# Editing a nanobody against an FeS cluster biogenesis domain

The target is an FeS cluster biogenesis domain-containing protein from Gammaproteobacteria.

Target sequence: MISLTPEAAEHILDSAKQGNMANMPLRVAVTRREDGSFHYALGFDDIDRQDDHKFESEGIQIVVAPQSMELLTGTIIDYVDLDGSKEIIFINPNDPAQQ

Starting nanobody, numbered sequentially rather than by an antibody scheme: QVKLEESGGGLVQAGGSLRLSCAASERTFSEYASAWFRQAPGAEREFVAVIRRSDGRTYYADSVKGRFTISRDNAKVTVYLQMNNLKREDTAVYFCAVGSGDFGFLFPGTADYWGQGTQVTVSS

A model of the two together, with the target as the first chain:
């Protein structure tokens, strides 16, 4: 239920190589702040955590904790040019700021 | 809000050493992974090093591995970057960053808080 565009996957793989973290799963997390806004976290995580949801997209292993899964369902992670600089973005139908 | 303040930058000759410090304003700092990034003129920010909160494990960019050491002092609410055998290509503004979760890598776009940066210039 969580996916990467090919552009995001390429950038993530390049980052893993540069950081010497190839083959580490990509952890995606979200929390809801007190004002209702979503706060995203993205990183490589080699700690095996109980009850993680596991996915594969574009050849990348993705892990999500149960408490994040409801807020992340249907999210597409993309890598796009914003004002002359490429950035990771989260396209998430559950996010109030994206409605 | 966590505020981050870097210090320790400056001018150093190639082969020299510097130690950067990043002091945080709040003890909730200890709930984040801490990282260093750098940005040379005309380049995008690049990952340098990260230290995980839970177990203190460290990860380094290939370009700095073996020369740089990230460490953390929870009592002083400070993260450090010891930089040895500095090279011209290490010239950059160095940024301290923290991010949610306990990751072995922190993407710049998902960092929660950034410092203002400290300039490191390596002369030959």
């Amino acid at each position: 239920m969580i996916s990467l565009t090919p552009e995001a996957a390429e950038h993530i793989l390049d980052s893993a190589k540069q950081g010497n973290m190839a083959n580490m799963p990509l952890r995606v997390a979200v929390t809801r702040r007190e004002d209702g806004s979503f706060h995203y976290a993205l990183g490589f995580d080699d700690i095996d955590r109980q009850d993680d949801h596991k996915f594969e997209s574009e050849g990348i292993q993705i892990v999500v904790a149960p408490q994040s899964m409801e807020l992340l369902t249907g999210t597409i992670i993309d890598y796009v040019d914003l004002d002359g600089s490429k950035e990771i973005i989260f396209i998430n139908p559950n996010d109030p700021a994206q409605q | 809000q966590v505020k981050l303040e870097e210090s320790g930058g400056g001018l150093v000759q190639a082969g020299g050493s510097l130690r950067l410090s990043c002091a945080a304003s709040e003890r909730t700092f200890s709930e984040y992974a801490s990282a260093w990034f750098r940005q040379a003129p005309g380049a995008e920010r690049e990952f340098v090093a990260v230290i995980r909160r839970s177990d203190g494990r460290t990860y380094y960019a290939d370009s700095v591995k073996g020369r740089f050491t990230i460490s953390r002092d929870n009592a002083k609410v400070t993260v450090y970057l010891q930089m040895n055998n500095l090279k011209r290509e290490d010239t950059a503004v160095y940024f301290c960053a923290v991010g949610s979760g306990d990751f072995g890598f922190l993407f710049p776009g998902t960092a929660d808080y950034w410092g203002q940066g400290t300039q490191v210039t390596v002369s030959s």

Every structure and every verdict on binding here came from computation, and none was measured.

## 1. E31R

E31R left computed binding about level with the reference, meaning the best design so far, here the starting nanobody. This CDR1 position made no steady contact with the target as either glutamate or arginine. The reversed charge probably had no partner close enough to matter, and the edit was not kept.

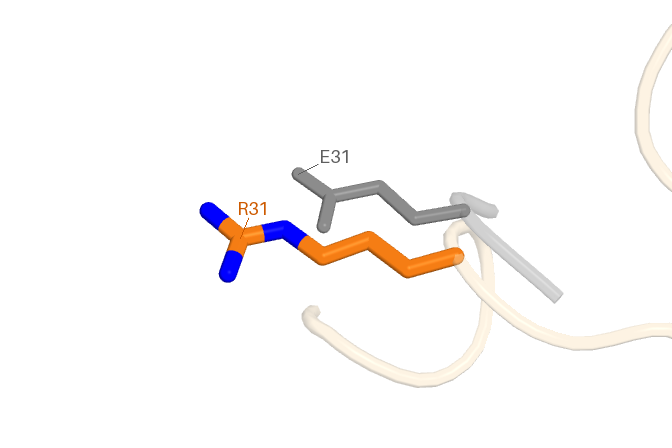
E31R, with no target residue near enough to draw; close-ups show the old side chain in gray, the new one in orange and target residues in blue. Each close-up shows one of several predicted models, with close polar atoms joined by dashes; some don't hold up in repeat predictions, and the text doesn't count them.

## 2. T110W

T110W underperformed in silico and was dropped. In the reference, T110 of CDR3 rested against A41 and F90, both on strands of the target. The tryptophan variant could not be placed with confidence, so its contacts were unknown. A hydrophobic patch can reward a larger side chain, but the rigid double ring may have been too much for this one.

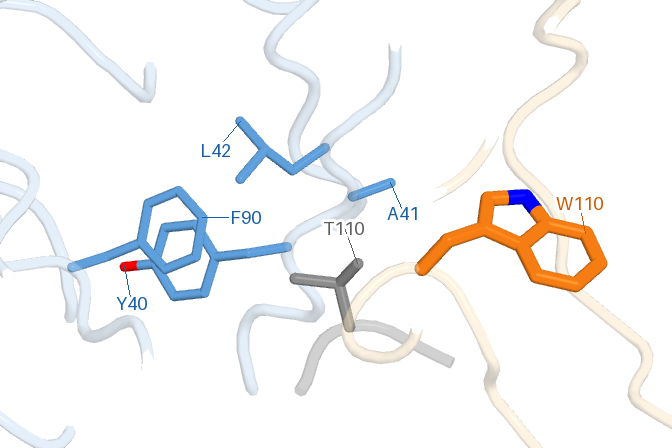
T110W beside target residues Y40, A41, L42 and F90.

## 3. R52W

With R52W, computed binding went down. R52, in CDR2, had formed salt bridges with the target's D45 and D46 and leaned against its I47. Tryptophan touched target M24 instead. Nearby, binder L106 picked up target M21 and F44, and binder F103 reached target D45, while binder F47 and F105 both lost target M21 and F105 also left target S15.

The likely lesson was that new hydrophobic contact could not replace a positive charge facing an acidic loop. The reference kept its arginine.

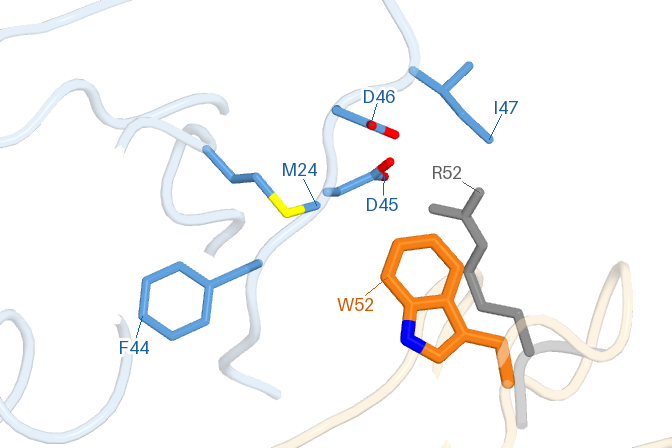
R52W with target residues M24, F44, D45, D46 and I47.

## 4. R52G/F107R

The R52G/F107R pair was expected to hurt badly and was rejected. No reliable pose emerged at either position. Glycine removed the side chain that had paired with target D45 and D46. Arginine put a charge in place of a CDR3 phenylalanine that had nestled between the target's helix (H11, I12, S15) and strand (L42, G43, F44). Either change could plausibly have been costly, and this variant could not apportion the damage.

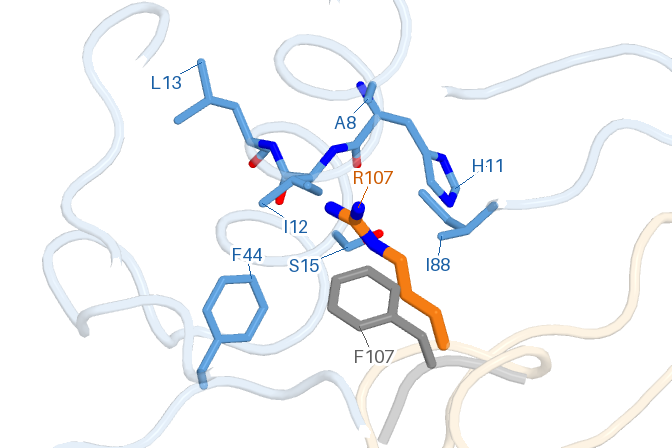
F107R, with the variant laid onto the earlier design's pose, among target residues including H11, I12, S15, F44 and I88.

## 5. D112S

D112S made little difference in silico, so the reference stayed as it was. D112, in CDR3, had hydrogen-bonded to target H39 and also lain against it. Serine kept the hydrogen bond without the packing, and binder S100 lost its own bond to that histidine. This suggested that a short polar side chain could do the job here without a negative charge.

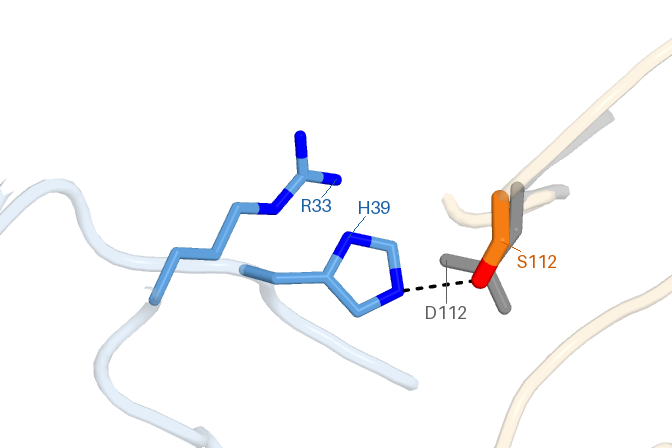
D112S near target residues R33 and H39.

## 6. F107Y

Computed binding fell with F107Y, and the edit was set aside. Tyrosine added only a hydroxyl to the ring lodged among target H11, I12, S15, L42, G43 and F44, yet its placement became uncertain. The hydroxyl may have lacked room, or it may have been buried without a hydrogen-bond partner to make up for lost water.

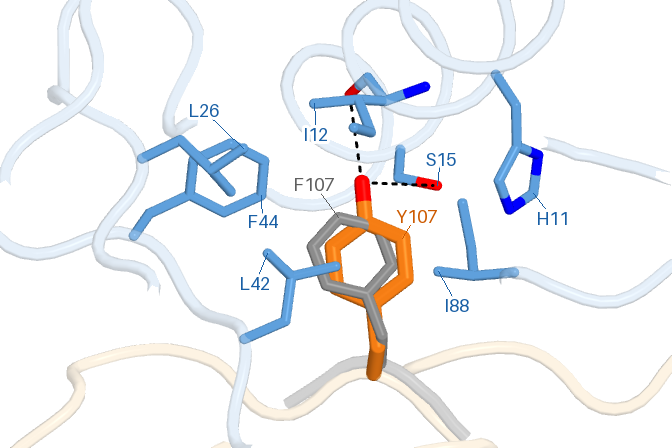
F107Y among target residues including H11, I12, S15, L42 and F44.

## 7. F107V

F107V also underperformed the reference in silico, again without a trustworthy pose. Valine was hydrophobic, but it was probably too short to span the gap between the target's helix and strand as phenylalanine had. Together with the tyrosine result, this pointed to a site that was particular about both size and polarity. F107 stayed.

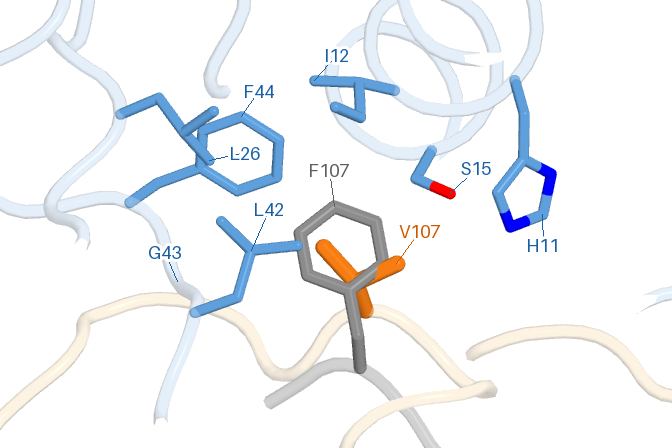
F107V among target residues including H11, I12, S15, L42, G43 and F44.

## 8. T110F

T110F raised computed binding and became the new reference. Threonine had reached only target A41 and F90, whereas phenylalanine also covered Y40, L42 and I88. Binder F107 gained contact with target I88 too, and binder D102 formed a backbone hydrogen bond with target R49. Binder F105 lost its contact with target S15, and binder D112 stopped packing against target H39.

A single aromatic ring seemed to fill this largely nonpolar patch well, where threonine had left surface uncovered and tryptophan may have been oversized.

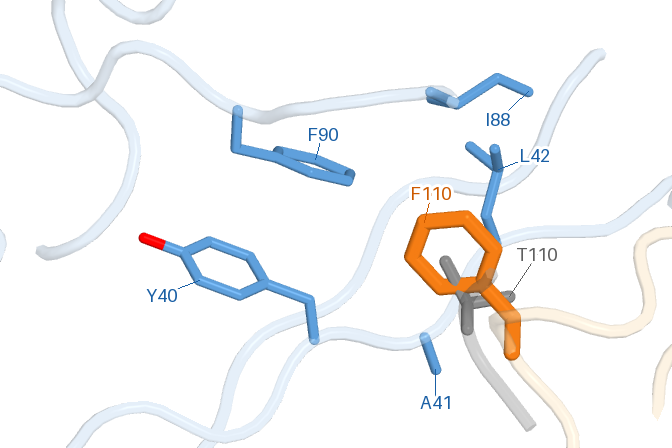
T110F against target residues Y40, A41, L42, I88 and F90.

## 9. G109N

G109N outperformed the reference in silico and was carried forward. The CDR3 glycine had made no steady contact, while asparagine hydrogen-bonded to the backbone of target I88. Elsewhere, binder L106 gained target G19 and binder F47 lost target M21.

An amide side chain is well suited to pairing with exposed backbone on a strand. The new bond, right beside the hydrophobic contacts of binder F107 and F110, was the likeliest source of the gain.

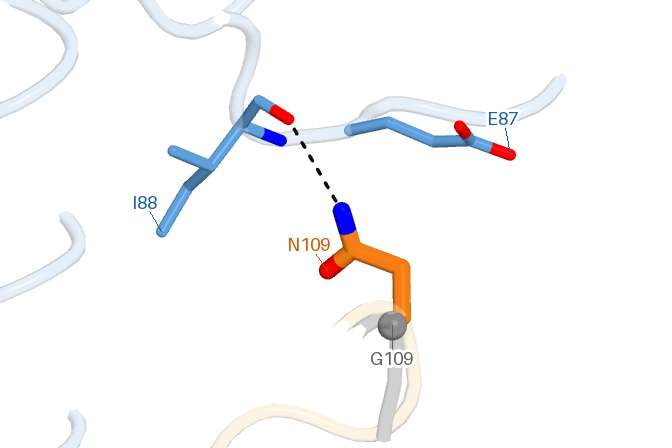
G109N next to target residues E87 and I88.

## 10. S54K

Computed binding held roughly steady with S54K, which was not adopted. Neither serine nor lysine at this CDR2 position engaged the target consistently. Although the nearby binder R52 faced an acidic loop, the added lysine found no lasting partner, suggesting that positive charge had to be placed precisely to be useful.

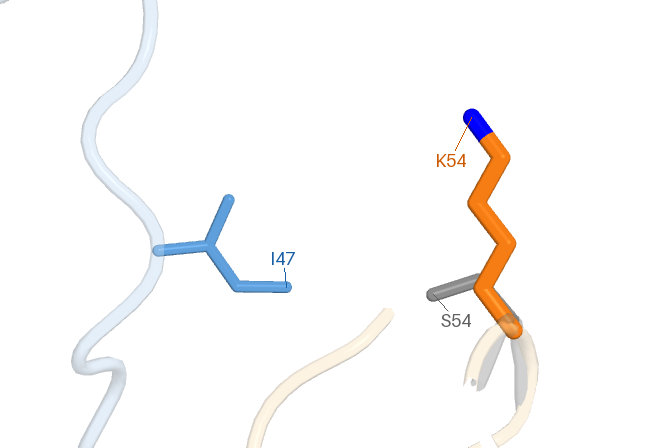
S54K with target residue I47.

## 11. F110S

F110S sent computed binding sharply down and was discarded. Serine still touched target A41, and the position gained hydrogen bonds involving the backbone, to target H39 and L42. However, the ring's packing against target Y40, L42, I88 and F90 disappeared, and binder F107 lost I88 as well. Binder D112 gained a salt bridge with target R33.

The new polar contacts apparently fell well short of replacing the buried hydrophobic surface.

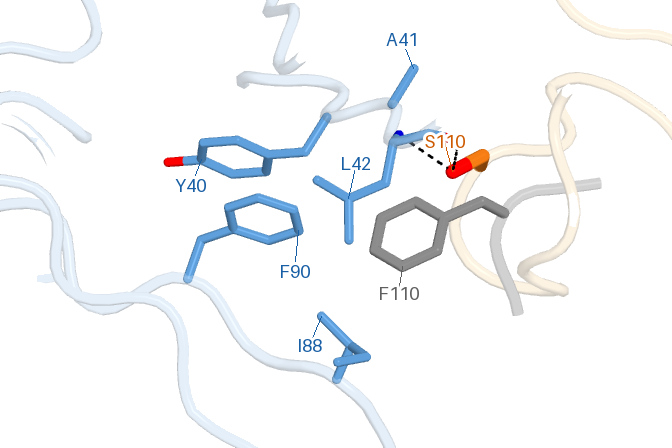
F110S with target residues Y40, A41, L42, I88 and F90.

## 12. G101E/D112N

Together, G101E/D112N underperformed by a wide margin in silico, and neither edit was kept. G101, in CDR3, had made no steady contact, whereas glutamate pressed against target A29 and A41. Binder N112 retained the hydrogen bond to target H39 and added packing against it, while binder F107 lost target H11.

Placing a carboxylate against nonpolar alanines could have been costly, as could losing glycine's flexibility. Neither edit was tested alone, so the cause remained open.

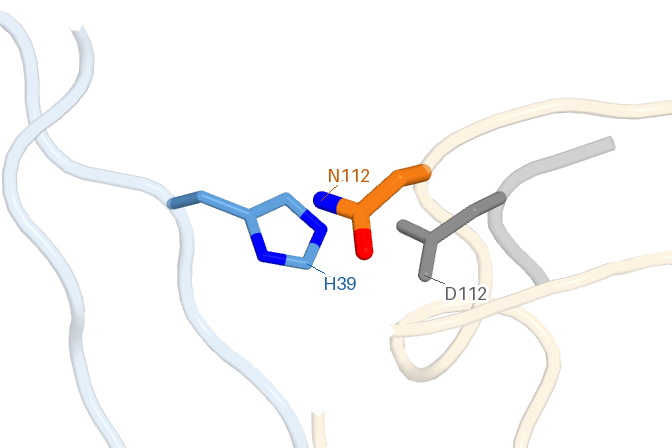
D112N, one edit of the pair, beside target residue H39.

## 13. D112E

D112E was expected to hurt, so aspartate remained. Glutamate preserved both the charge and the hydrogen bond to target H39, and it also packed against that residue. The contacts therefore did not explain the decline. One possibility was that the longer, more flexible side chain fitted less comfortably where aspartate and serine had both served.

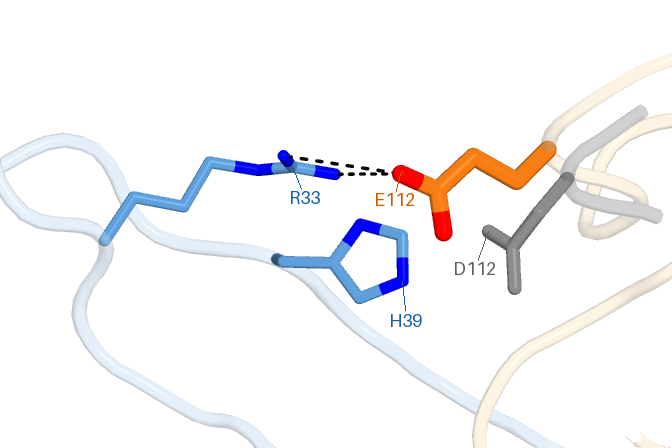
D112E near target residues R33 and H39.

## 14. Y59F/G104A

Computed binding went up with Y59F/G104A, and both edits entered the reference. In CDR2, F59 lay against target M21 and M24 just as tyrosine had. In CDR3, A104 kept glycine's backbone-to-backbone hydrogen bond with target F44 and added contact with target M21. Binder F47 regained that methionine, while binder R52 lost its salt bridge to target D45 and binder L106 lost target G19.

Both edits made the surface around target M21 less polar, and alanine may also have steadied the loop. Their separate contributions could not be told apart.

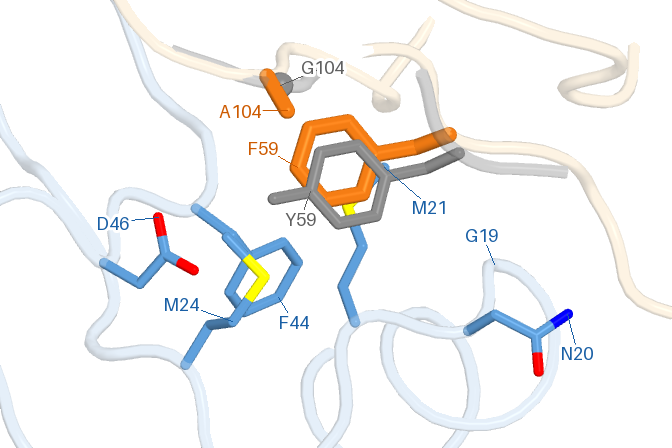
Y59F/G104A with target residues including M21, M24, F44 and D46.

## 15. F103M

F103M was expected to help, and it was added to the reference. Methionine at this CDR3 position kept phenylalanine's contacts with target R27, A41, L42 and G43 but no longer touched D45. With nothing new gained, the contacts offered no clear explanation. A flexible side chain may have followed the strand surface more closely, or spared the target's aspartate a nonpolar neighbor.

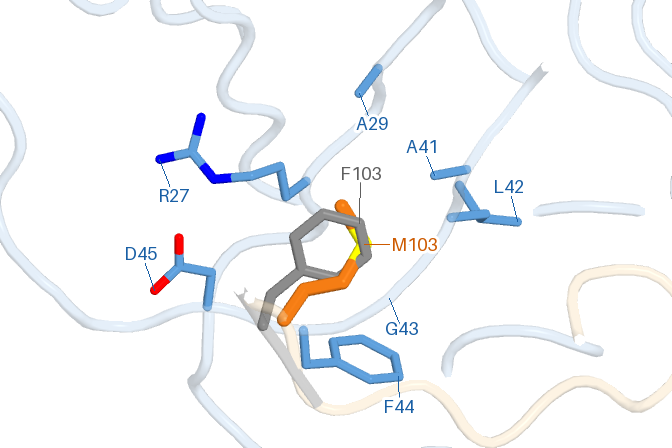
F103M with target residues including R27, A41, L42, G43 and D45.

## 16. A104P/D112W

A104P/D112W brought a large drop in computed binding and was rejected. The modelled contacts barely changed. Binder P104 still touched target M21 and shared a backbone hydrogen bond with target F44, while binder W112 hydrogen-bonded to target H39 and packed against it.

Proline might have strained the loop, and tryptophan might have crowded a position that suited short side chains. The contacts did not account for the loss, and neither edit could be singled out.

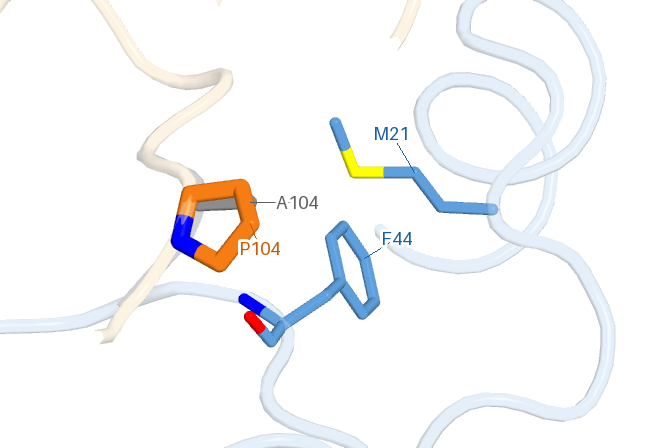
A104P, one edit of the pair, beside target residues M21 and F44.

## 17. D112G

Computed binding declined with D112G, leaving the reference unchanged. Aspartate had hydrogen-bonded to target H39, but glycine only grazed it. Since serine had kept that bond at little cost in an earlier design, smallness alone seemed insufficient. The missing polar group probably mattered, and a looser backbone may have contributed.

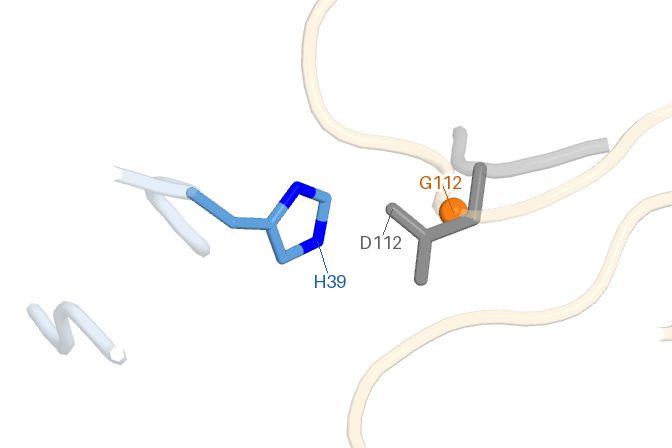
D112G beside target residue H39.

## 18. F110V

F110V underperformed in silico and was not retained. Valine held on to target L42 and F90 but lost Y40, A41 and I88. Added packing of binder D102 against target R49, and of binder D112 against target H39, did not compensate. The penalty was milder than with serine, consistent with a patch that favored nonpolar side chains and needed a phenylalanine-sized one to cover it.

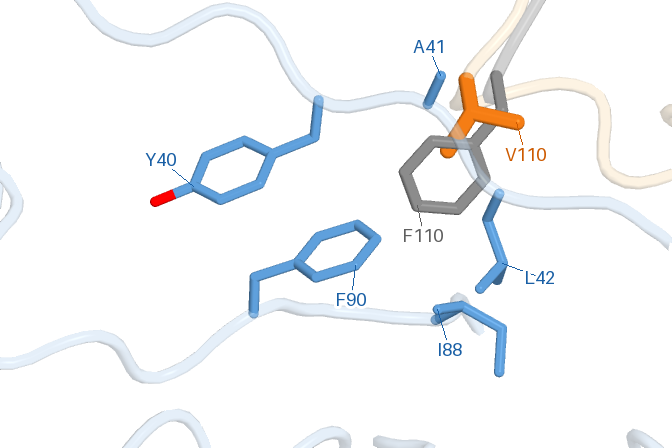
F110V with target residues Y40, A41, L42, I88 and F90.

## The resulting design

The best design carried Y59F/F103M/G104A/G109N/T110F. It far outperformed the starting nanobody in silico, and its interface was predicted with confidence.

Final sequence: QVKLEESGGGLVQAGGSLRLSCAASERTFSEYASAWFRQAPGAEREFVAVIRRSDGRTFYADSVKGRFTISRDNAKVTVYLQMNNLKREDTAVYFCAVGSGDMAFLFPNFADYWGQGTQVTVSS

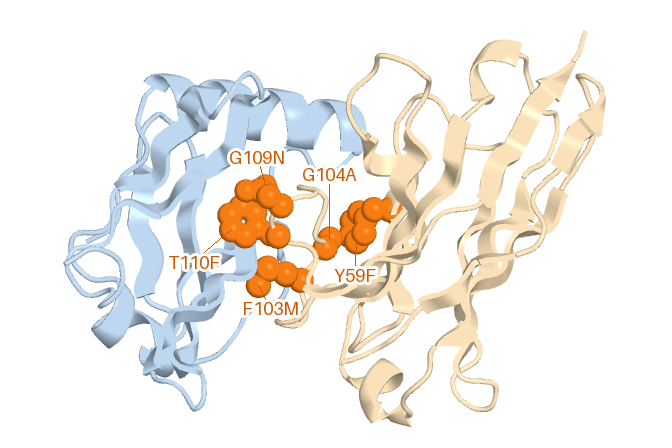
The whole final complex, with the target in pale blue, the binder in pale orange and side chains that differ from the start as orange spheres.

## What this target wants from a binder

The predictions favored a hydrophobic CDR3 core with closely matched side chains. Phenylalanine was preferred at binder position 107, between the target's helix and strand, and at 110, over target Y40, A41, L42, I88 and F90. Methionine suited binder position 103. Binder F47, F59, A104 and L106 gathered around target M21, although F59 and A104 were only tested as a pair.

Around that core, the models favored well-placed polar groups: asparagine at binder position 109 for the backbone of target I88, and aspartate or serine at 112 for target H39. Binder R52 and R57 faced the acidic loop, with R52 again reaching both target D45 and D46 in the final model. Binder D102 paired with target R49, and the backbone of binder A104 bonded to that of target F44.

The predictions argued against shrinking either core phenylalanine, adding a hydroxyl at binder position 107, using tryptophan at 110, trading R52 for tryptophan, or putting glutamate or glycine at 112. Adding positive charge at binder positions 31 and 54, which made no steady contact, brought no computed benefit.